# Refining a nanobody against a nucleotidyltransferase domain protein

The target is a nucleotidyltransferase domain-containing protein from an unclassified member of the Caldilineaceae, possibly a single domain of it. Every structure and outcome here is computed, and nothing has been measured.

Target sequence: MPFDTSVLDEAIERRSKRLEEERKRLFAQTISLLDKHSCHFGIRSAYIFGSLAQPRRFREHSDVDIAIETSRPELLTEAIGRFSSLLERDVDLVDLSVVPFADRIRREGVPWTPKSS

Starting nanobody: EVQLQASGGGLVQAGGSLRLSCAASGRISRRSFMAWFRQAPGKEREFVTAIMWRKDLTSYTDSVKGRFTISRDNAKNTVYLEMNSLKPEDTAVYYCATADLTTTSGGDFLKAFEYWGQGTQVTVSS

Structure prediction before any mutation:
């Protein structure tokens, strides 16, 4: 008989479910912050990418990864600080106009746009 | 402060391979990306490839796609460039550089790179 790993398997599955629930909650919080603060920071559009955007890929130390198109790039550092403080987590906020990764981010990320006013 | 040391250049026949290394001393921000540039005699410095320091995101200029591969080893503070199927037009001094994702440059991509290594010569003969 193979040895029984059921206790370990159950522990792994409970951790995975907890992390996925945390991912979903954090994703929703991130959307809410974009909704609330995009006008101030000049954010015209965004993509949430990385592990936050991928079901069951989120880990305990995962960053929040957001790529933006902004009319106010001078506010980028302030936006990083604000979102990091409000989410209580490291935030990687990148400007799509100046990074060499834009095509991959647009392809793999989850798009966000501001609501019509 | 970050110091970058590029190495691994040399002379190789067309169709050959080389592996470049860029070792960093000092702390590299988790919000950084590392890039390779090259400059042939009489030409402007041009972008070759980049990789985010903490993410699996890469970008390549068209002329090297499928032939060059960038990778990183965060434990060794090092970025690598595997160059295969080398052509004489790849002959250049290769530079590594790093930029912080939070730095604004007013749209000037080269100005975003705060630290530059000394170059390593790659010569492809045929």
């Amino acid at each position: 008989m193979p040895f029984d790993t059921s206790v370990l398997d159950e522990a792994i599955e409970r951790r995975s479910k907890r992390l996925e629930e945390e991912r979903k909650r954090l994703f929703a919080q991130t959307i809410s912050l974009l909704d609330k603060h995009s006008c101030h920071f000049g954010i015209r559009s965004a993509y949430i990418f990385g592990s936050l955007a991928q079901p069951r890929r989120f880990r305990e130390h995962s960053d929040v990864d957001i790529a933006i198109e902004t009319s106010r790039p001078e506010l980028l550092t302030e936006a990083i600080g604000r979102f990091s403080s409000l989410l209580e987590r490291d935030v990687d906020l990148v400007d799509l106009s100046v990074v060499p990764f834009a095509d991959r981010i647009r392809r793999e990320g989850v798009p966000w746009t501001p609501k019509s006013s | 402060e970050v110091q970058l040391q590029a190495s691994g250049g040399g002379l190789v026949q067309a169709g050959g391979s080389l592996r470049l290394s860029c070792a960093a001393s000092g702390r590299i921000s988790r919000r950084s990306f590392m890039a390779w540039f090259r400059q042939a005699p009489g030409k402007e410095r041009e972008f070759v490839t980049a990789i985010m320091w903490r993410k699996d995101l890469t970008s390549y200029t068209d002329s090297v796609k499928g032939r060059f591969t960038i990778s990183r080893d965060n434990a060794k503070n090092t970025v690598y460039l595997e160059m295969n199927s080398l052509k004489p037009e790849d002959t250049a001094v290769y530079y590594c550089a790093t930029a912080d994702l939070t730095t604004t440059s007013g749209g000037d991509f080269l100005k975003a790179f705060e630290y530059w290594g000394q170059g390593t010569q790659v010569t492809v003969s045929s």

Numbering runs sequentially along each chain, rather than following an antibody scheme.

The starting design gathers around the target's Pro100 and Phe101. Binder Phe33, Ala50 and Ser59 touch both, Phe47 and Phe109 lean on the proline, and Met52 and Leu57 meet the phenylalanine. Binder Arg30, Arg31 and Lys55 form salt bridges with target aspartates. Each variant is made from, and compared with, the best so far: the working design.

## 1. F33K, S59V, L101Q and T102N

Binder Phe33 and Ser59 rest on target Pro100 and Phe101, while Leu101 and Thr102 in CDR3 touch target Val94 and Ile80, respectively.

After these changes, the binder is predicted to bind more loosely. Its position becomes uncertain. Lysine against a nonpolar surface is a plausible cost, though no change is isolated.

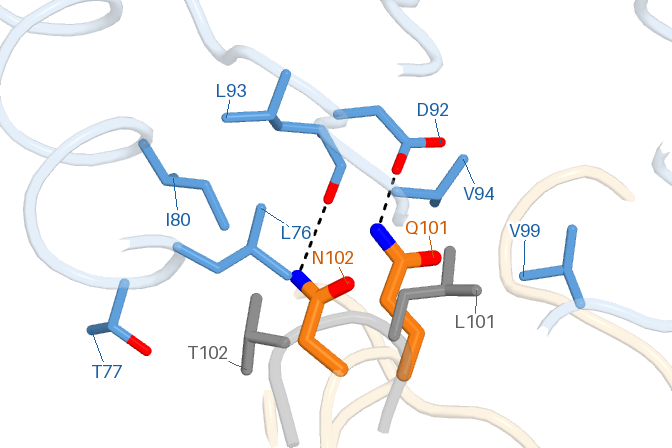
T102N and L101Q near target Ile80 and Val94, with old side chains gray, new ones orange and target residues blue. Dashes in these pictures mark polar contacts in a single prediction; the discussion ignores those that don't recur across predictions.

## 2. F33L, A50N, S59I and F109N

All the original residues contact target Pro100, and all but Phe109 also reach Phe101.

According to the prediction, this variant binds far worse than the working design. The model cannot place it reliably. Trading aromatic rings away and adding polar amides may spoil the hydrophobic fit.

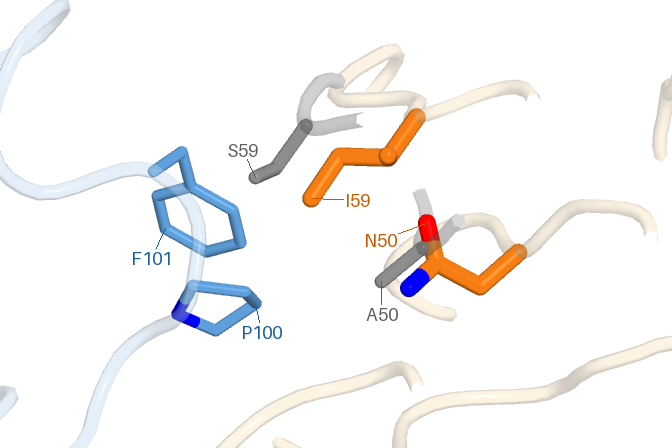
S59I and A50N beside target Pro100 and Phe101.

## 3. R30L, T58I and T102S

Binder Arg30 pairs with target Asp90, Thr58 grazes target Phe101 and Arg104, and Thr102 leans on target Ile80.

Here is the forecast: weaker binding. No dependable pose emerges. Leucine cannot form a salt bridge and serine offers less packing surface, so either could contribute.

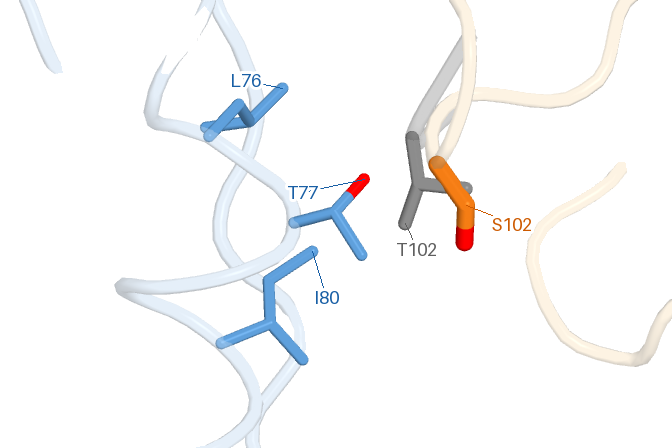
T102S near target Leu76, Thr77 and Ile80.

## 4. L101T

Binder Leu101 sits against target Val94.

After L101T, the binder is predicted to bind tighter. Threonine keeps Val94 and adds target Val99, although binder Thr102 loses its packing on Ile80. The shorter, branched side chain may nestle better between the valines. This becomes the working design.

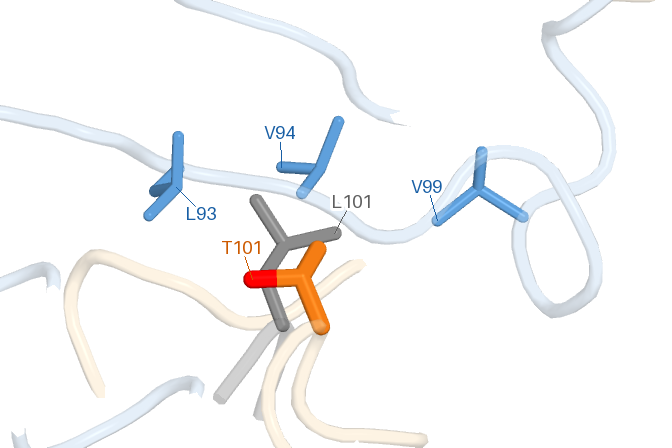
L101T with target Leu93, Val94 and Val99.

## 5. L57F, S59T and F109W

Binder Leu57 lies against target Phe101, Arg104 and Ile105. Ser59 touches Pro100 and Phe101 and hydrogen-bonds to the proline's backbone, while Phe109 rests on Pro100.

The prediction has this variant binding better than the working design, and all three changes carry forward. Phe57 adds target Phe49, and Trp109 spreads across target Val98, Val99 and Pro100. Thr59 keeps the packing but loses the hydrogen bond. Binder Met52 also reaches Phe49, and Thr58's backbone bonds to Arg104. Broader hydrophobic coverage probably helps, but the credit cannot be divided.

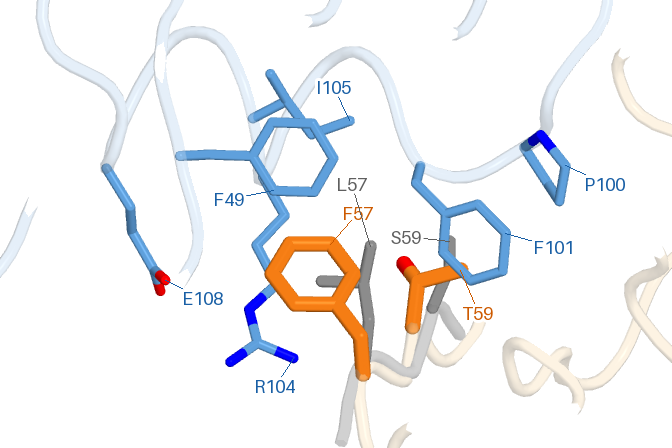
L57F and S59T near target Phe49, Pro100, Phe101 and Arg104.

## 6. T59E

Binder Thr59 presses against target Pro100 and Phe101.

The modelled verdict on T59E is weaker binding. Glutamate retains that packing but brings its negative charge close to target Asp103. Repulsion may contribute, as may its greater length.

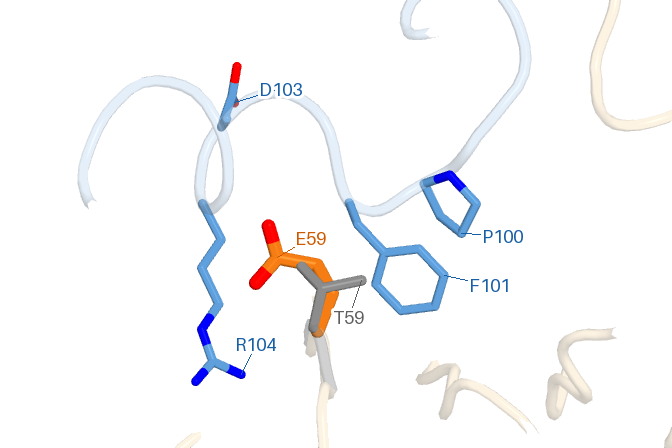
T59E beside target Pro100, Phe101 and Asp103.

## 7. T59Q

The same threonine, on Pro100 and Phe101, now becomes glutamine, an uncharged counterpart of glutamate.

After T59Q, the binder is expected to bind much more loosely. Its pose is unresolved. Charge therefore cannot be the whole story, and this spot may suit only short side chains. Why glutamine fares worse than glutamate is unclear.

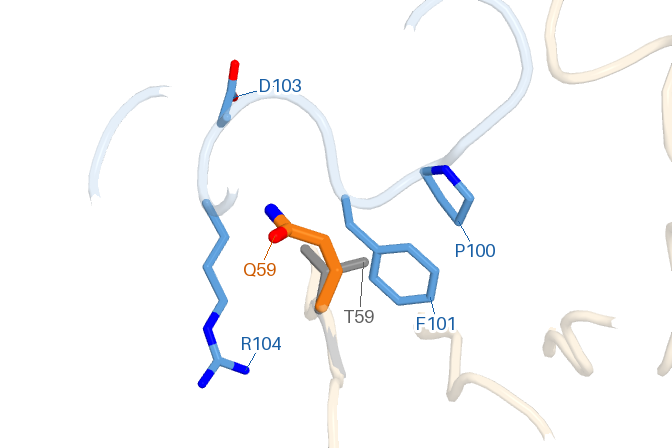
T59Q beside target Pro100, Phe101 and Asp103.

## 8. F33M, T103R, L110E and A112S

Binder Phe33 now covers target Val99, Pro100 and Phe101. Thr103 and Ala112 brush target Val98, and Leu110 makes no lasting contact.

According to the prediction, this variant binds better, and it becomes the working design. Met33 preserves the ring's contacts, Ser112 hydrogen-bonds to Val98's backbone, and neither Arg103 nor Glu110 steadily touches the target. Binder Arg31 regains its starting salt bridge to Asp92, while Ala50 loses Pro100 and Thr101 loses Val94. The added polar bonds and methionine's flexibility are possible reasons, none tested alone.

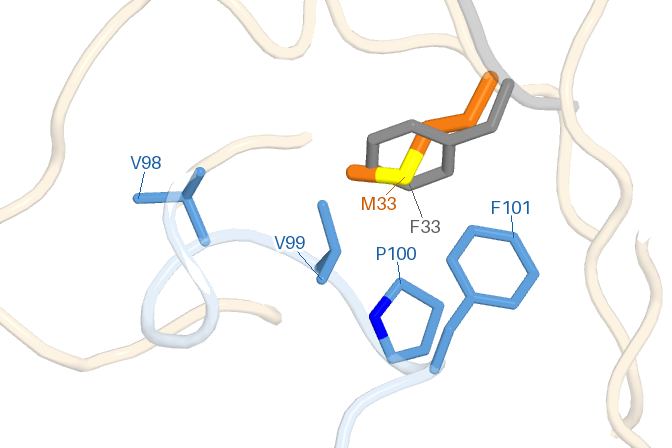
F33M against target Val99, Pro100 and Phe101.

## 9. R31Q, I51F, T59I and S112D

Binder Arg31 touches target Ile80, bonds to Val91's backbone and pairs with Asp92. Ile51 skims Phe101, Thr59 meets Pro100 and Phe101, and Ser112 bonds to Val98.

The forecast here is much weaker binding. The variant has no trustworthy pose. Glutamine lacks arginine's charge, and aspartate cannot donate serine's hydrogen bond, so several losses may combine.

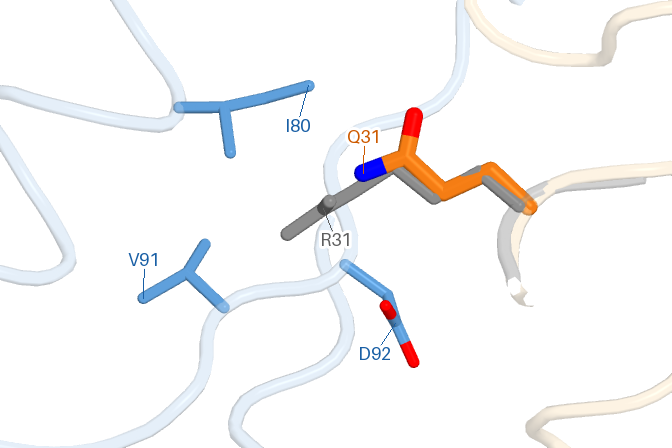
R31Q overlaid on the earlier design's pose, near target Ile80, Val91 and Asp92.

## 10. S105V

Binder Ser105 lies just within reach of target Val98.

After S105V, the binder is predicted to bind as before. Valine's contact is equally faint, suggesting that extra hydrophobic surface finds little to cover. Serine stays.

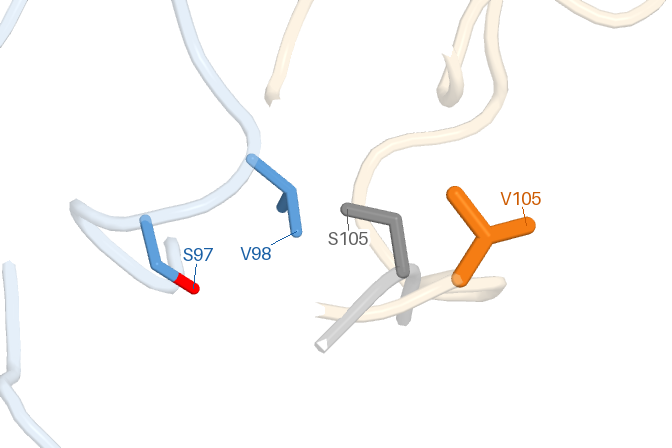
S105V near target Ser97 and Val98.

## 11. R31H, M33E, I51L and T58V

Binder Arg31 engages target Ile80, Val91 and Asp92, and Met33 covers Val99 through Phe101. Ile51 grazes Phe101, and Thr58's backbone bonds to Arg104.

The prediction puts this variant far below the working design. His31 keeps only Ile80, and Glu33 loses Val99 while setting a charge against Pro100 and Phe101. Leu51 and Val58 preserve their contacts, making the first two changes the likelier causes.

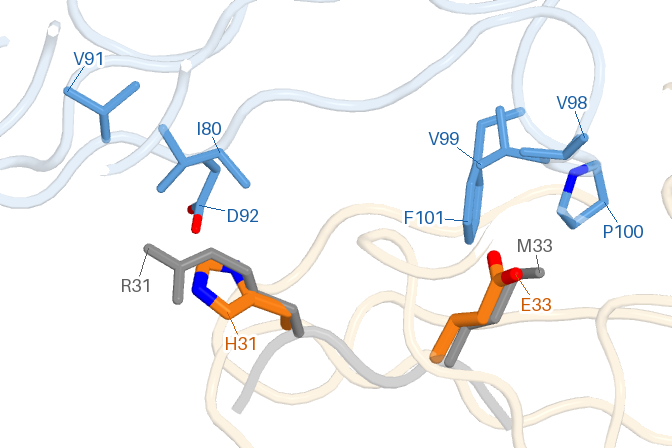
M33E and R31H with target Ile80, Asp92, Pro100 and Phe101.

## 12. F57R, T102S, S105K and D108F

Binder Phe57 sits among target Phe49, Phe101, Arg104 and Ile105. Thr102 only brushes the target helix around Ile80, as Ser105 does Val98 and Asp108 does Ser97.

The computed outlook is far weaker binding. The arrangement of the complex is uncertain. Arg57 is a reasonable suspect, since it would bring positive charge into a largely nonpolar site beside Arg104.

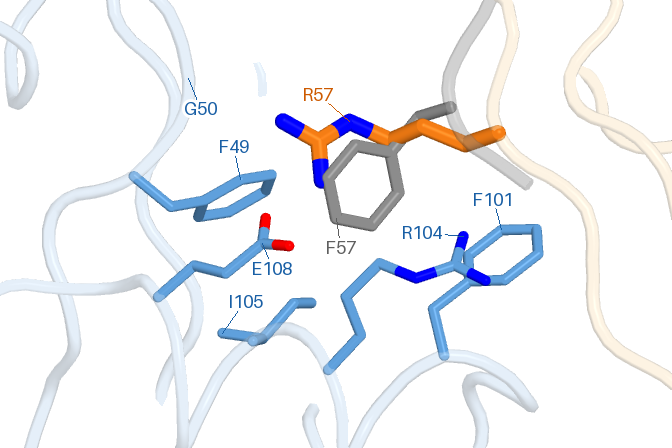
F57R among target Phe49, Phe101, Arg104 and Ile105.

## 13. T104S

Binder Thr104 lightly touches target Pro73, Glu74 and Val98.

After T104S, predicted binding is essentially unchanged. Serine grazes only Pro73, so the other contacts probably matter little. Threonine stays.

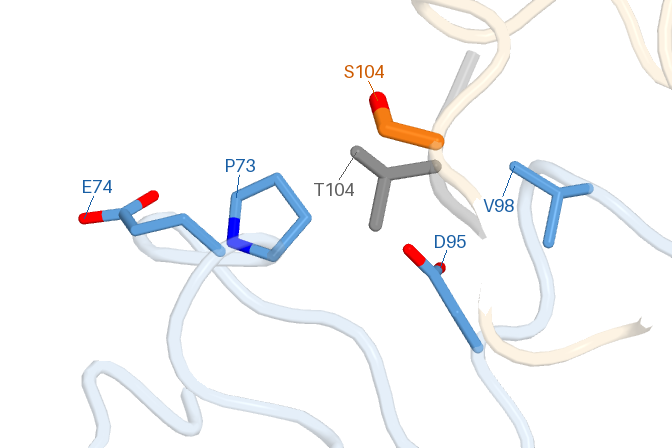
T104S near target Pro73, Glu74 and Val98.

## 14. I51V, F57Y, S105A and G107R

Binder Phe57 occupies its site by target Phe49 and Phe101. Ile51, Ser105 and Gly107 skim target Phe101, Val98 and Ser97, respectively.

According to the prediction, this variant binds far worse. Yet Val51, Tyr57 and Arg107 keep their contacts, and only Ala105 drifts away. Binder Lys55 and Thr102 even gain packing on Asp65 and Ile80. The contacts do not explain the drop, though a buried tyrosine hydroxyl or the loss of glycine's flexibility might.

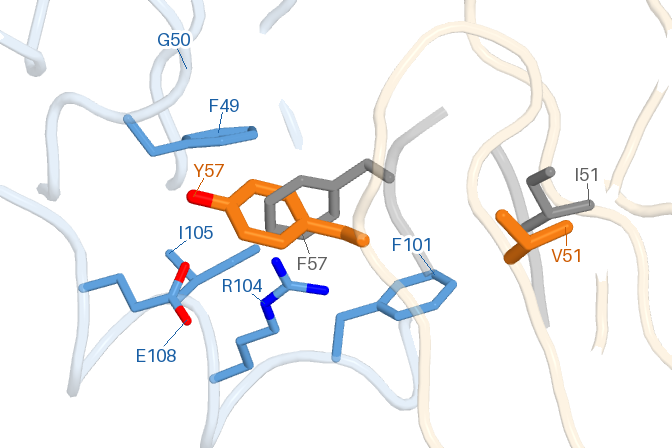
F57Y and I51V near target Phe49, Phe101 and Arg104.

## 15. G106S

Binder Gly106 has no persistent contact with the target.

The forecast for G106S is about the same binding. Serine also stays clear, and the loop apparently accommodates it. Glycine is retained.

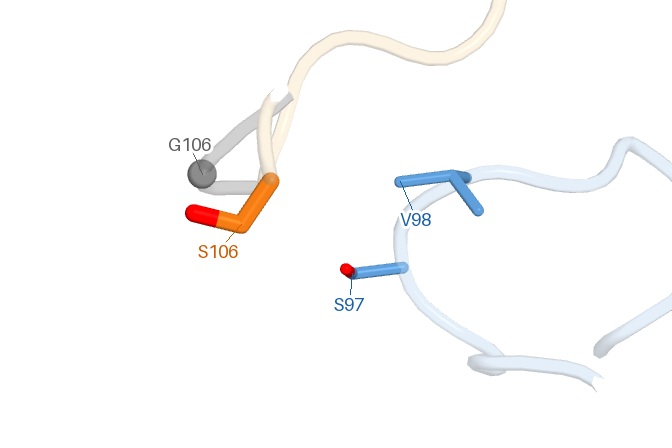
G106S near target Ser97 and Val98.

## 16. T59I, T104N, G107A and W109Q

Binder Thr59 rests on target Pro100 and Phe101, while Thr104 and Gly107 make glancing contacts. Trp109 covers Val98 through Pro100 and shares a backbone hydrogen bond with Ser97.

After these changes, the binder is expected to bind much more loosely. The model settles on no clear pose. Losing tryptophan's broad surface and enlarging residue 59 are both plausible causes.

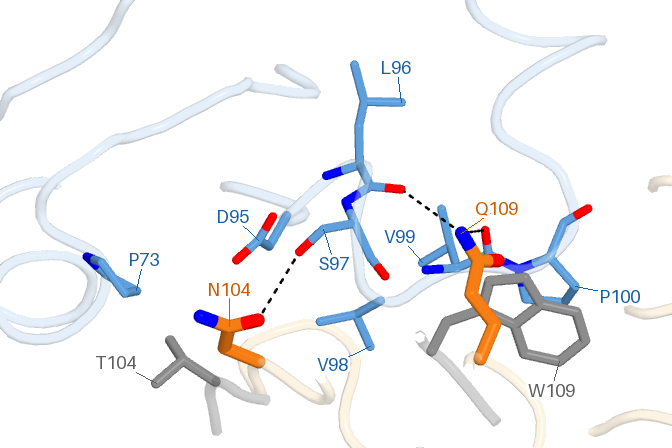
W109Q and T104N near target Pro73, Val98, Val99 and Pro100.

## The resulting design

Variant 8 is the best overall, with a confidently modelled interface and far better predicted binding than the start. It carries F33M, L57F, S59T, L101T, T103R, F109W, L110E and A112S.

Final nanobody: EVQLQASGGGLVQAGGSLRLSCAASGRISRRSMMAWFRQAPGKEREFVTAIMWRKDFTTYTDSVKGRFTISRDNAKNTVYLEMNSLKPEDTAVYYCATADTTRTSGGDWEKSFEYWGQGTQVTVSS

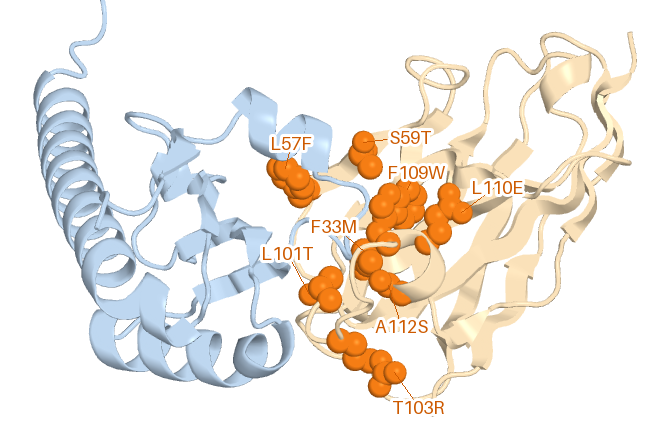
The final complex, with the target pale blue, the binder pale orange and side chains that differ from the start as orange spheres.

## What this target wants

The predictions favor hydrophobic coverage of the target loop from Val98 to Phe101 and neighboring Phe49. Binder Met33, Phe47, Ala50, Met52, Phe57 and Trp109 supply it, with compact threonines at 59 and 101. Positive side chains at binder positions 31 and 55 complement target Asp63, Asp65 and Asp92, and Ser112 offers a hydroxyl to Val98's backbone. Binder positions 104 to 106 tolerate the modest single substitutions tried, without gain.

The predictions disfavor long polar side chains at 59. On weaker evidence from combined changes, they also argue against isoleucine there, charges at 33 or 57, replacing Arg31, and polar amides at 109.